Scientist: The target is a DUF2267 domain-containing protein from Halobacteria, possibly just one domain of it. The site is mostly helical, with some loop residues, and our binder is a nanobody, numbered sequentially.

Target: MNFDEFTGEVQHRLELPGTGEAVRATRATMMTLGQRIPADNAEDLAASLPMEVKWYLTDAVDEHGERFDWSTFLDRVAEIEQADPADAAYHARVVVDLVRECVPESDFQQLRDQLPEDEDRGNWGKLFEVVDSGGWSEH

Starting nanobody: QVQLVESGGGLVQAGDSLRLSCAASGRDVRFSELGWFRQAPGKERERVASISVFGVRTDYADSVKGRFTISRDNAKRTLYLQMNTLKPEDTAVYYCAAREFLKPPYWGQGTQVTVSS

Structure prediction before any mutation:
Amino acid sequence: MNFDEFTGEVQHRLELPGTGEAVRATRATMMTLGQRIPADNAEDLAASLPMEVKWYLTDAVDEHGERFDWSTFLDRVAEIEQADPADAAYHARVVVDLVRECVPESDFQQLRDQLPEDEDRGNWGKLFEVVDSGGWSEH
Amino acid sequence: QVQLVESGGGLVQAGDSLRLSCAASGRDVRFSELGWFRQAPGKERERVASISVFGVRTDYADSVKGRFTISRDNAKRTLYLQMNTLKPEDTAVYYCAAREFLKPPYWGQGTQVTVSS
């Protein structure tokens, strides 16, 4: 899977008018995630991603990652991609769900383990709302 | 409209192999997670295998792990199930399924697989 396929699927899922918006959403989400998580976890996750997505994730890392919550993550993503916060939140959730489909389950679980989901410990469950809504259930 | 059409079912002996195919018509399945399900008489439909949009993640029921292999060919809009070392317990109607992002799954009509001793 290459960068054009990844961003094309982002565009499709988000129903975006062009690939430029999909690239901005992907870049904003992955760069900000790279700021948050330790460099080793970022490198492990990136090993299964397209080269350009890998670069977004690994360019901003430091060894231990910066500690911030979902609210700060959203503010940064919205600013980088120049979208309102509601759109930015949905964009980030969908990009992370696509990352889940591209990487080994163990690598994705390691990402989740770095992001405490409880409201009083960072509220990172908000990032995984699309991930958690999936499945083969009939409606 | 989406139609999913299974083929390749039949009657075989225990230990034989079969390859099931599922062809999509009416739309492009490149944007869908795909799966094989089966239902034996008197039992609930169960997931046999699934494959992600890009084919990177696969998942199998424990009862078929190591014997069955799911694959997809997006250029041909086709899903496959290679079934090796078939057992009488594998006797069922096999259904192809497709699930678009955040939408209910679409189902095929099914193909019968019967494995005799």

Colleague: Every structure and binding change we discuss is computed from modelled interfaces, not measured.

Scientist: In CDR1, binder Arg30 has no steady target contact. Does p.Arg30Glu strengthen binding?

Colleague: Yes, predicted binding strengthens, making this the current lead. Glu30 has no steady partner either, so contacts don't explain the gain.

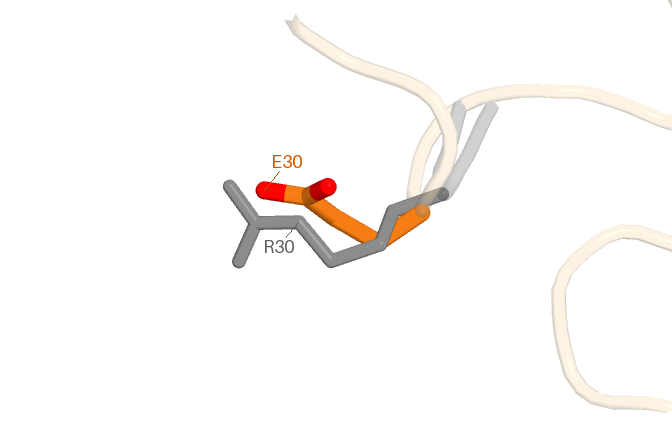
The change p.Arg30Glu has no target residue near enough to draw; close-ups show old side chains gray, new ones orange and target residues blue. Each close-up shows one of several predicted models, with close polar atoms joined by dashes; some don't hold up in repeat predictions, and the text doesn't count them.

Scientist: Binder Glu33 in CDR1 and Arg99 in CDR3 both rest against target Trp136, and Glu33 hydrogen-bonds to it. Does p.Glu33Val/p.Arg99Asn retain, exceed or fall short of the current lead's binding?

Colleague: It is predicted to fall far short, with no reliable pose. The shorter side chains may leave Trp136 uncovered, but neither can be blamed individually.

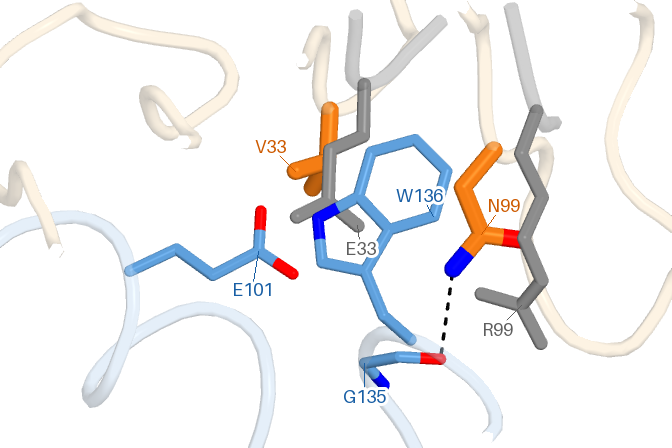
The changes p.Glu33Val/p.Arg99Asn, with target Glu101, Gly135 and Trp136.

Scientist: Binder Ser32 in CDR1 makes no lasting contact. Does p.Ser32Thr make the nanobody stick better?

Colleague: Yes, modelled binding improves, and we keep it. Thr32 stays off the target, but binder Val53 now meets target Glu9. Perhaps the added methyl adjusts the neighbouring loops.

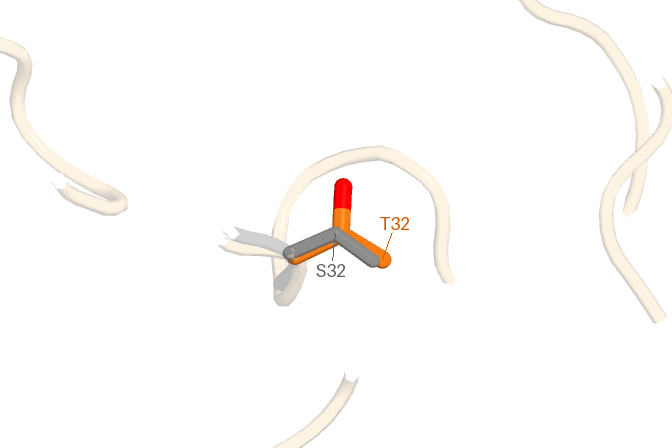
The change p.Ser32Thr, with no target residue within drawing range.

Scientist: Binder Asp59 in CDR2 also lacks a steady partner. Is the design improved by p.Asp59Asn?

Colleague: It appears not; the prediction hardly moves. Asn59 finds no partner either, so the charge seems unimportant here. Asp59 stays.

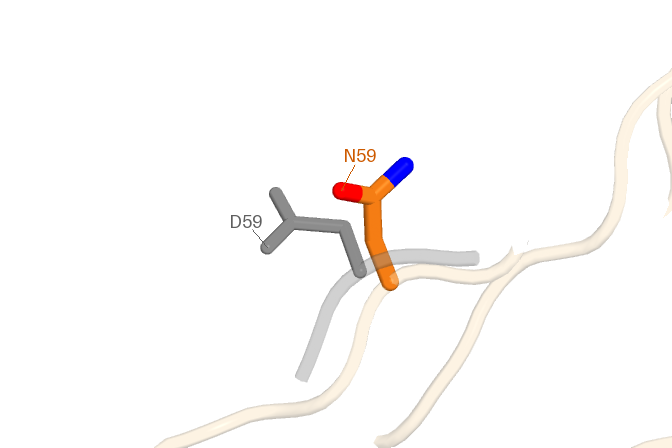
The change p.Asp59Asn, with no target residue close enough to show.

Scientist: Binder Ser52 in CDR2 grazes target Glu101. Binder Arg99 lies against target Gly135 and Trp136, hydrogen-bonding to the glycine's backbone. Does p.Ser52Ile/p.Arg99Lys strengthen binding?

Colleague: Yes, in the model, and both changes enter the current lead. Ile52 packs against Glu101, while Lys99 keeps Trp136 and bonds to the backbone of target Gly134.

The pose shifts too. Binder Glu30 gains a hydrogen bond to target His12, framework Arg47 a salt bridge to target Glu105, and binder Phe54 contact with target Phe6. Binder Asp28 and Phe31 leave His12, and Phe31 also leaves target Glu9. Isoleucine's larger surface may help, but this variant can't separate the two changes.

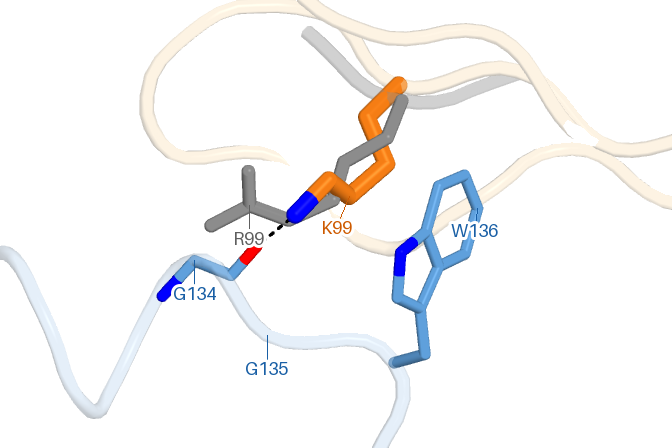
The change p.Arg99Lys, with the old binder laid onto the new pose beside target Gly134, Gly135 and Trp136.

Scientist: Binder Glu33 still touches and hydrogen-bonds to target Trp136. How does p.Glu33Asp compare with the current lead?

Colleague: Its predicted binding falls far short, and no dependable pose emerges. Aspartate keeps the charge but is one methylene shorter, so reach probably matters. That would fit the earlier valine variant too.

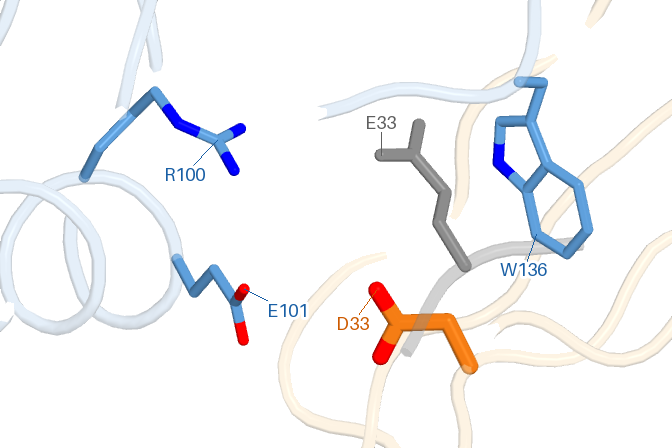
The change p.Glu33Asp, with target Arg100, Glu101 and Trp136.

Scientist: Binder Ile52 leans on target Glu101, and binder Lys99 engages target Gly134 and Trp136. Does p.Ile52Arg/p.Lys99Phe give a tighter hold?

Colleague: No, expected binding is much worse, without a trustworthy pose. Arginine might crowd its spot near target Arg100, and phenylalanine's ring cannot donate lysine's hydrogen bond. Either could be responsible.

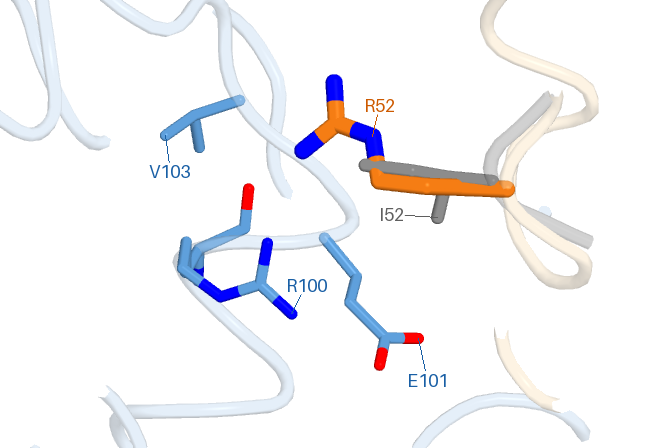
The change p.Ile52Arg, laid onto the earlier design's pose beside target Arg100, Glu101 and Val103.

Scientist: Neither binder Leu34 in CDR1 nor Val56 in CDR2 steadily touches the target now. Is p.Leu34Tyr/p.Val56Arg an improvement?

Colleague: The prediction says so, and this becomes the current lead. Arg56 forms a salt bridge with target Glu5, and Tyr34 brushes target Trp136, although binder Glu33 loses its hydrogen bond there. The new charge pair is a plausible cause, but it isn't tested alone.

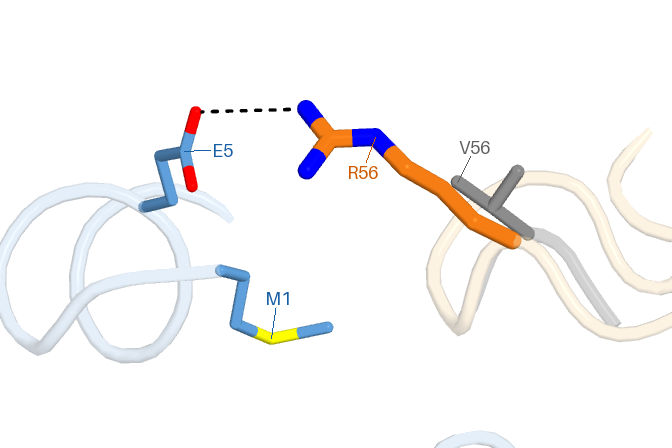
The change p.Val56Arg, with target Met1 and Glu5.

Scientist: Binder Gly55 in CDR2 lightly touches target Met1, Glu101 and Cys102, while binder Ala98 in CDR3 skims target Trp136. Does p.Gly55Glu/p.Ala98Glu strengthen binding?

Colleague: No, computed binding gets far weaker, and the pose is uncertain. Both small residues may lack room to grow, and Glu55 would bring negative charge near target Glu101.

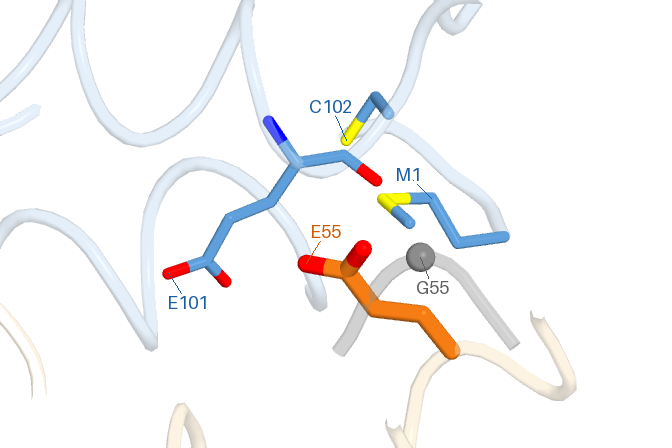
The change p.Gly55Glu, laid onto the earlier design's pose beside target Met1, Glu101 and Cys102.

Scientist: Binder Arg56 pairs with target Glu5, and binder Phe101 in CDR3 packs against target Arg13 and Val94. Where does p.Arg56Tyr/p.Phe101Tyr stand against the current lead?

Colleague: It falls short in the model. Tyr56 has no steady contact. Tyr101 keeps the ring's partners, but binder Leu102 loses target Val130. The missing salt bridge, the added hydroxyl or both could account for it.

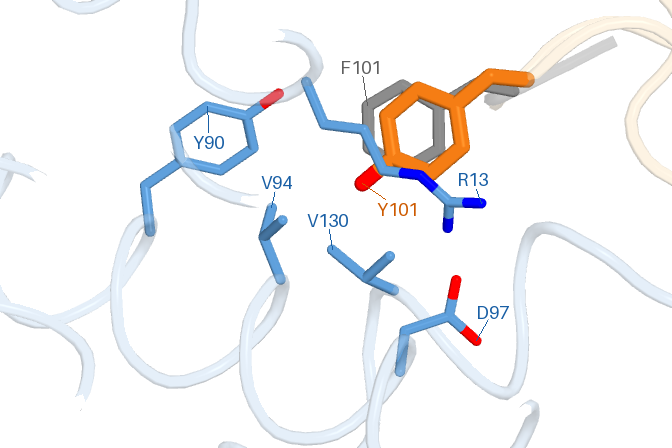
The change p.Phe101Tyr, with target Arg13, Tyr90, Val94, Asp97 and Val130.

Scientist: With binder Phe101 against target Arg13 and Val94, does p.Phe101Glu help it stick?

Colleague: No, predicted binding worsens. Glu101 on the binder makes no salt bridge with Arg13. It hydrogen-bonds to target His12 and sits near target Glu9, a like charge. Binder Glu30 loses His12, and binder Leu102 loses target Val130. This patch seems to prefer a nonpolar ring.

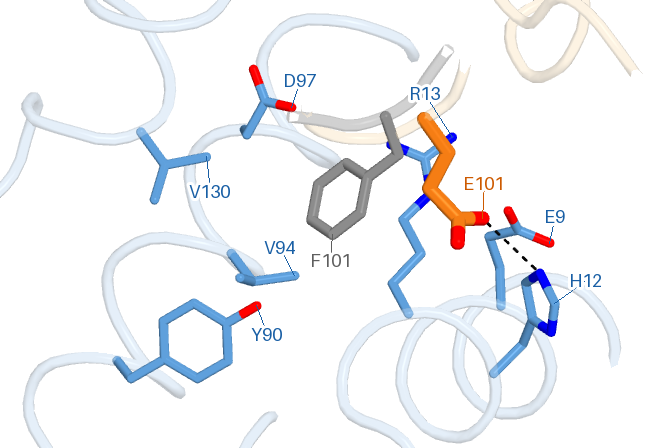
The change p.Phe101Glu, with target Glu9, His12, Arg13 and Val94 among the residues drawn.

Scientist: Binder Glu30 now hydrogen-bonds to target His12 and lies near target Glu9. Is the design improved by the reversal p.Glu30Arg?

Colleague: It appears not; modelled binding is about level, so Glu30 stays. Arg30 bridges to Glu9 and both bonds to and packs against His12. Binder Phe101 gains target Val130, while binder Arg57 loses a backbone bond to target Glu101. These may cancel, and glutamate's earlier advantage may have depended on the earlier pose.

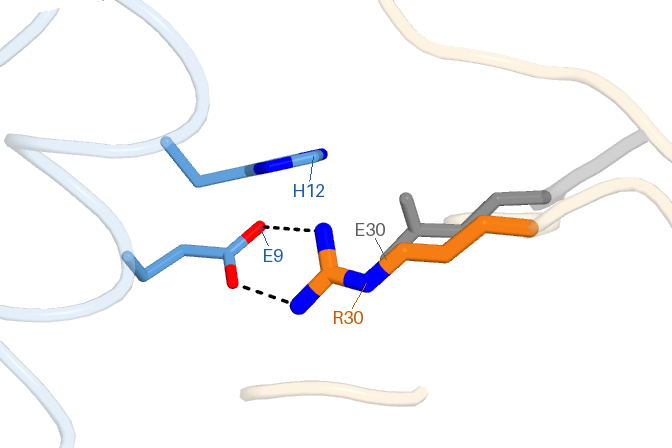
The change p.Glu30Arg, with target Glu9 and His12.

Scientist: In CDR3, binder Phe101 covers target Arg13 and Val94, and binder Leu102 meets target Val130. Does p.Phe101Tyr/p.Leu102Tyr strengthen binding?

Colleague: No, it is predicted to weaken. Both tyrosines keep those partners, though binder Glu30 loses target His12. Both Tyr101 variants do worse, hinting that the hydroxyl fits poorly, but each carries a second change.

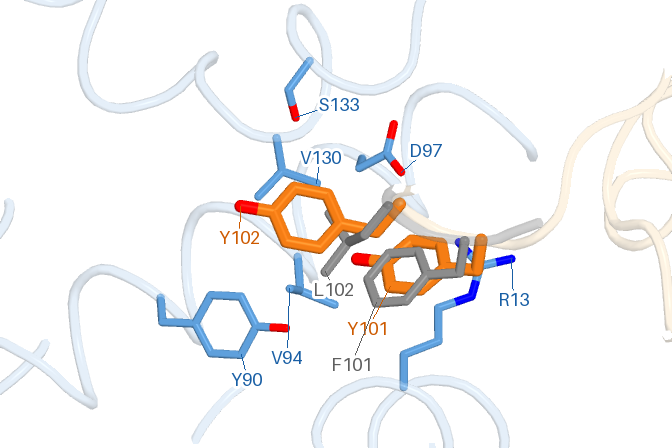
The changes p.Phe101Tyr/p.Leu102Tyr, with target Arg13, Val94, Val130 and their neighbours.

Scientist: Binder Glu30 bonds to target His12, and binder Lys99 contacts target Gly134 and Trp136. Does p.Glu30Arg/p.Lys99Arg match, beat or trail the current lead?

Colleague: It roughly matches its computed binding and isn't adopted. Arg99 reproduces lysine's contacts, and binder Phe101 gains target Val130. Arg30 engages target Glu9 and His12 but nears the positive target Arg13, perhaps offsetting any benefit.

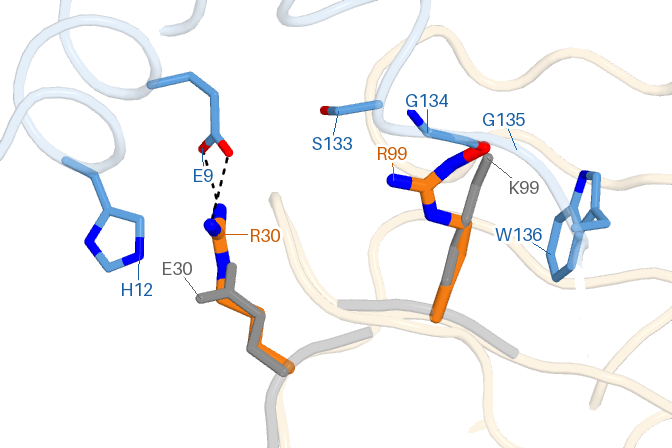
The changes p.Glu30Arg/p.Lys99Arg, with target Glu9, His12 and Ser133 through Trp136.

Scientist: Binder Arg57 in CDR2 hydrogen-bonds to the backbone of target Arg100, Glu101 and Val103. Binder Phe101 sits on target Arg13 and Val94. Does p.Arg57Lys/p.Phe101Gln make it stick better?

Colleague: No, expected binding is far worse. Lys57 loses the bond to target Glu101, Gln101 loses Val94, and binder Arg56 no longer bridges to target Glu5. Arginine's forked tip can reach more backbone oxygens than lysine's, and glutamine offers little nonpolar surface, so both may contribute.

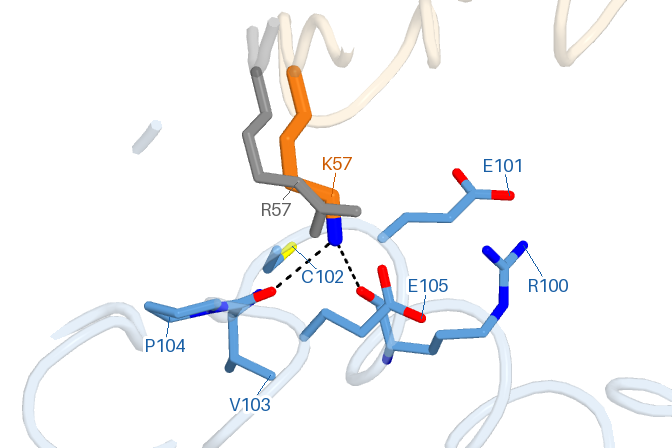
The change p.Arg57Lys, with target Arg100 through Glu105.

Scientist: Binder Lys99 lies against target Trp136 and Gly134, bonding to the latter's backbone. Is p.Lys99Arg alone an improvement?

Colleague: Apparently not; the prediction is essentially unchanged, and Lys99 stays. Arg99 keeps the packing without the hydrogen bond, and binder Phe101 gains target Val130. Either long, basic residue seems to serve, suggesting that Ile52 drove the earlier paired gain.

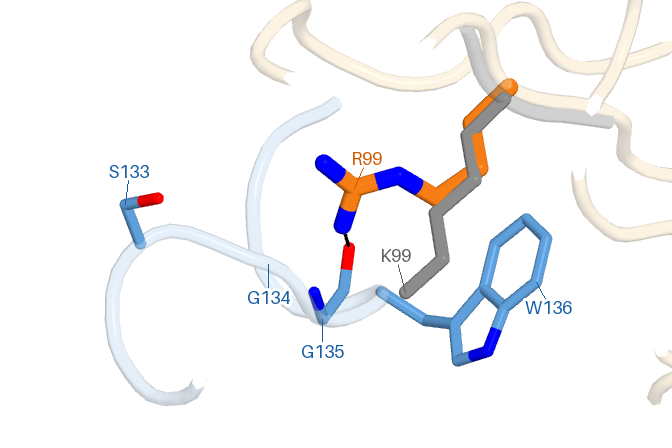
The change p.Lys99Arg, with target Ser133, Gly134, Gly135 and Trp136.

Scientist: Binder Glu33 now salt-bridges to target Arg100, lies near target Glu101 and touches target Trp136. Binder Phe54 in CDR2 nestles among target Met1, Glu5, Phe6, Glu9, Leu98 and Cys102. Does p.Glu33Arg/p.Phe54Lys strengthen binding?

Colleague: No, modelled binding is much weaker, with no convincing pose. Arg33 would face another positive charge, and Lys54 would put a charge into a partly greasy pocket. Either might be enough.

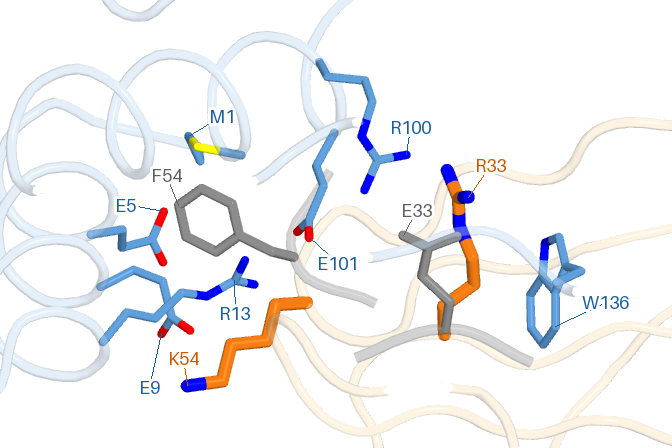
The changes p.Glu33Arg/p.Phe54Lys, laid onto the earlier design's pose, with target Met1, Glu5, Glu9, Arg100 and Trp136 among those drawn.

Scientist: Binder Phe54 occupies that pocket, reaching target Phe6, Leu98 and Cys102. How does p.Phe54Leu compare with the current lead?

Colleague: It falls far short in the prediction. Leu54 touches only target Met1 and Glu9. Binder Glu30 loses target His12 and binder Arg56 loses target Glu5, despite new packing by binder Arg57 and Phe101. Being hydrophobic seems insufficient; the pocket probably needs the ring's size and shape.

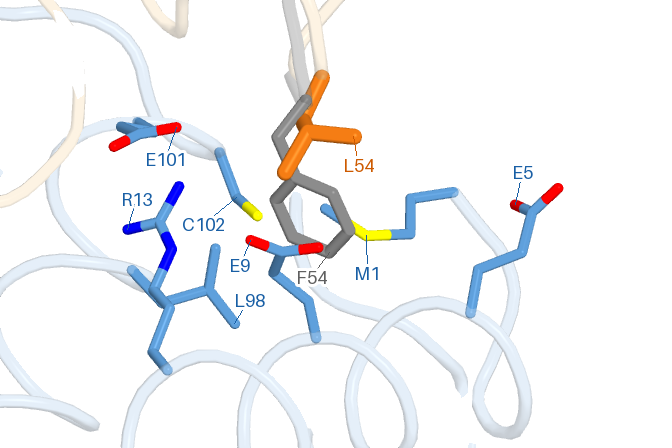
The change p.Phe54Leu, with target Met1, Glu5, Glu9, Arg13, Leu98, Glu101 and Cys102.

Scientist: Which design is best overall?

Colleague: The one carrying p.Arg30Glu/p.Ser32Thr/p.Leu34Tyr/p.Ser52Ile/p.Val56Arg/p.Arg99Lys. Its interface is modelled confidently, and its predicted binding is far better than the starting nanobody's.

Final sequence: QVQLVESGGGLVQAGDSLRLSCAASGRDVEFTEYGWFRQAPGKERERVASIIVFGRRTDYADSVKGRFTISRDNAKRTLYLQMNTLKPEDTAVYYCAAKEFLKPPYWGQGTQVTVSS

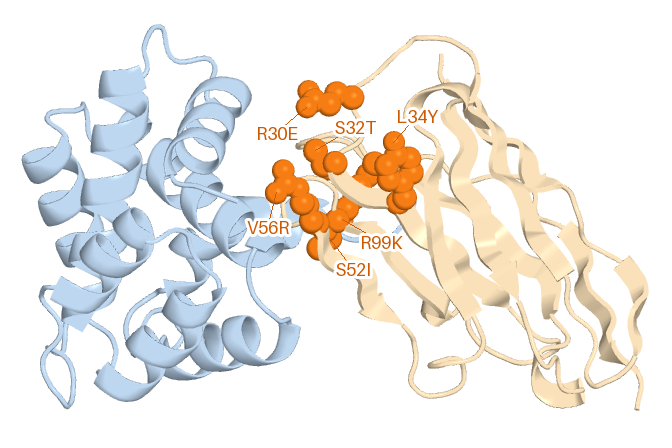
The final complex, with the target pale blue, the binder pale orange and side chains that differ from the start as orange spheres.

Scientist: What does this target want from a binder?

Colleague: The predictions favor phenylalanine at binder position 54, in the pocket lined by target Phe6, Leu98 and Cys102, and another at 101, against target Arg13 and Val94. Target Trp136 is best kept surrounded, by a full-length glutamate at binder 33, lysine or arginine at 99, and binder Phe37, Ala97, Pro105 and Trp107.

With less certainty, because they were changed in pairs, they favor binder Ile52 against target Glu101, Arg56 opposite target Glu5, and Arg57 on the backbone around target Arg100. Threonine is preferred at binder 32, while position 30 accepts either charge in the final design.

They argue against shortening binder Glu33, shrinking Phe54, making Phe101 polar, or putting glutamates at 55 and 98 together. Even conservative swaps can be costly where a side chain's length or shape appears to fit the target.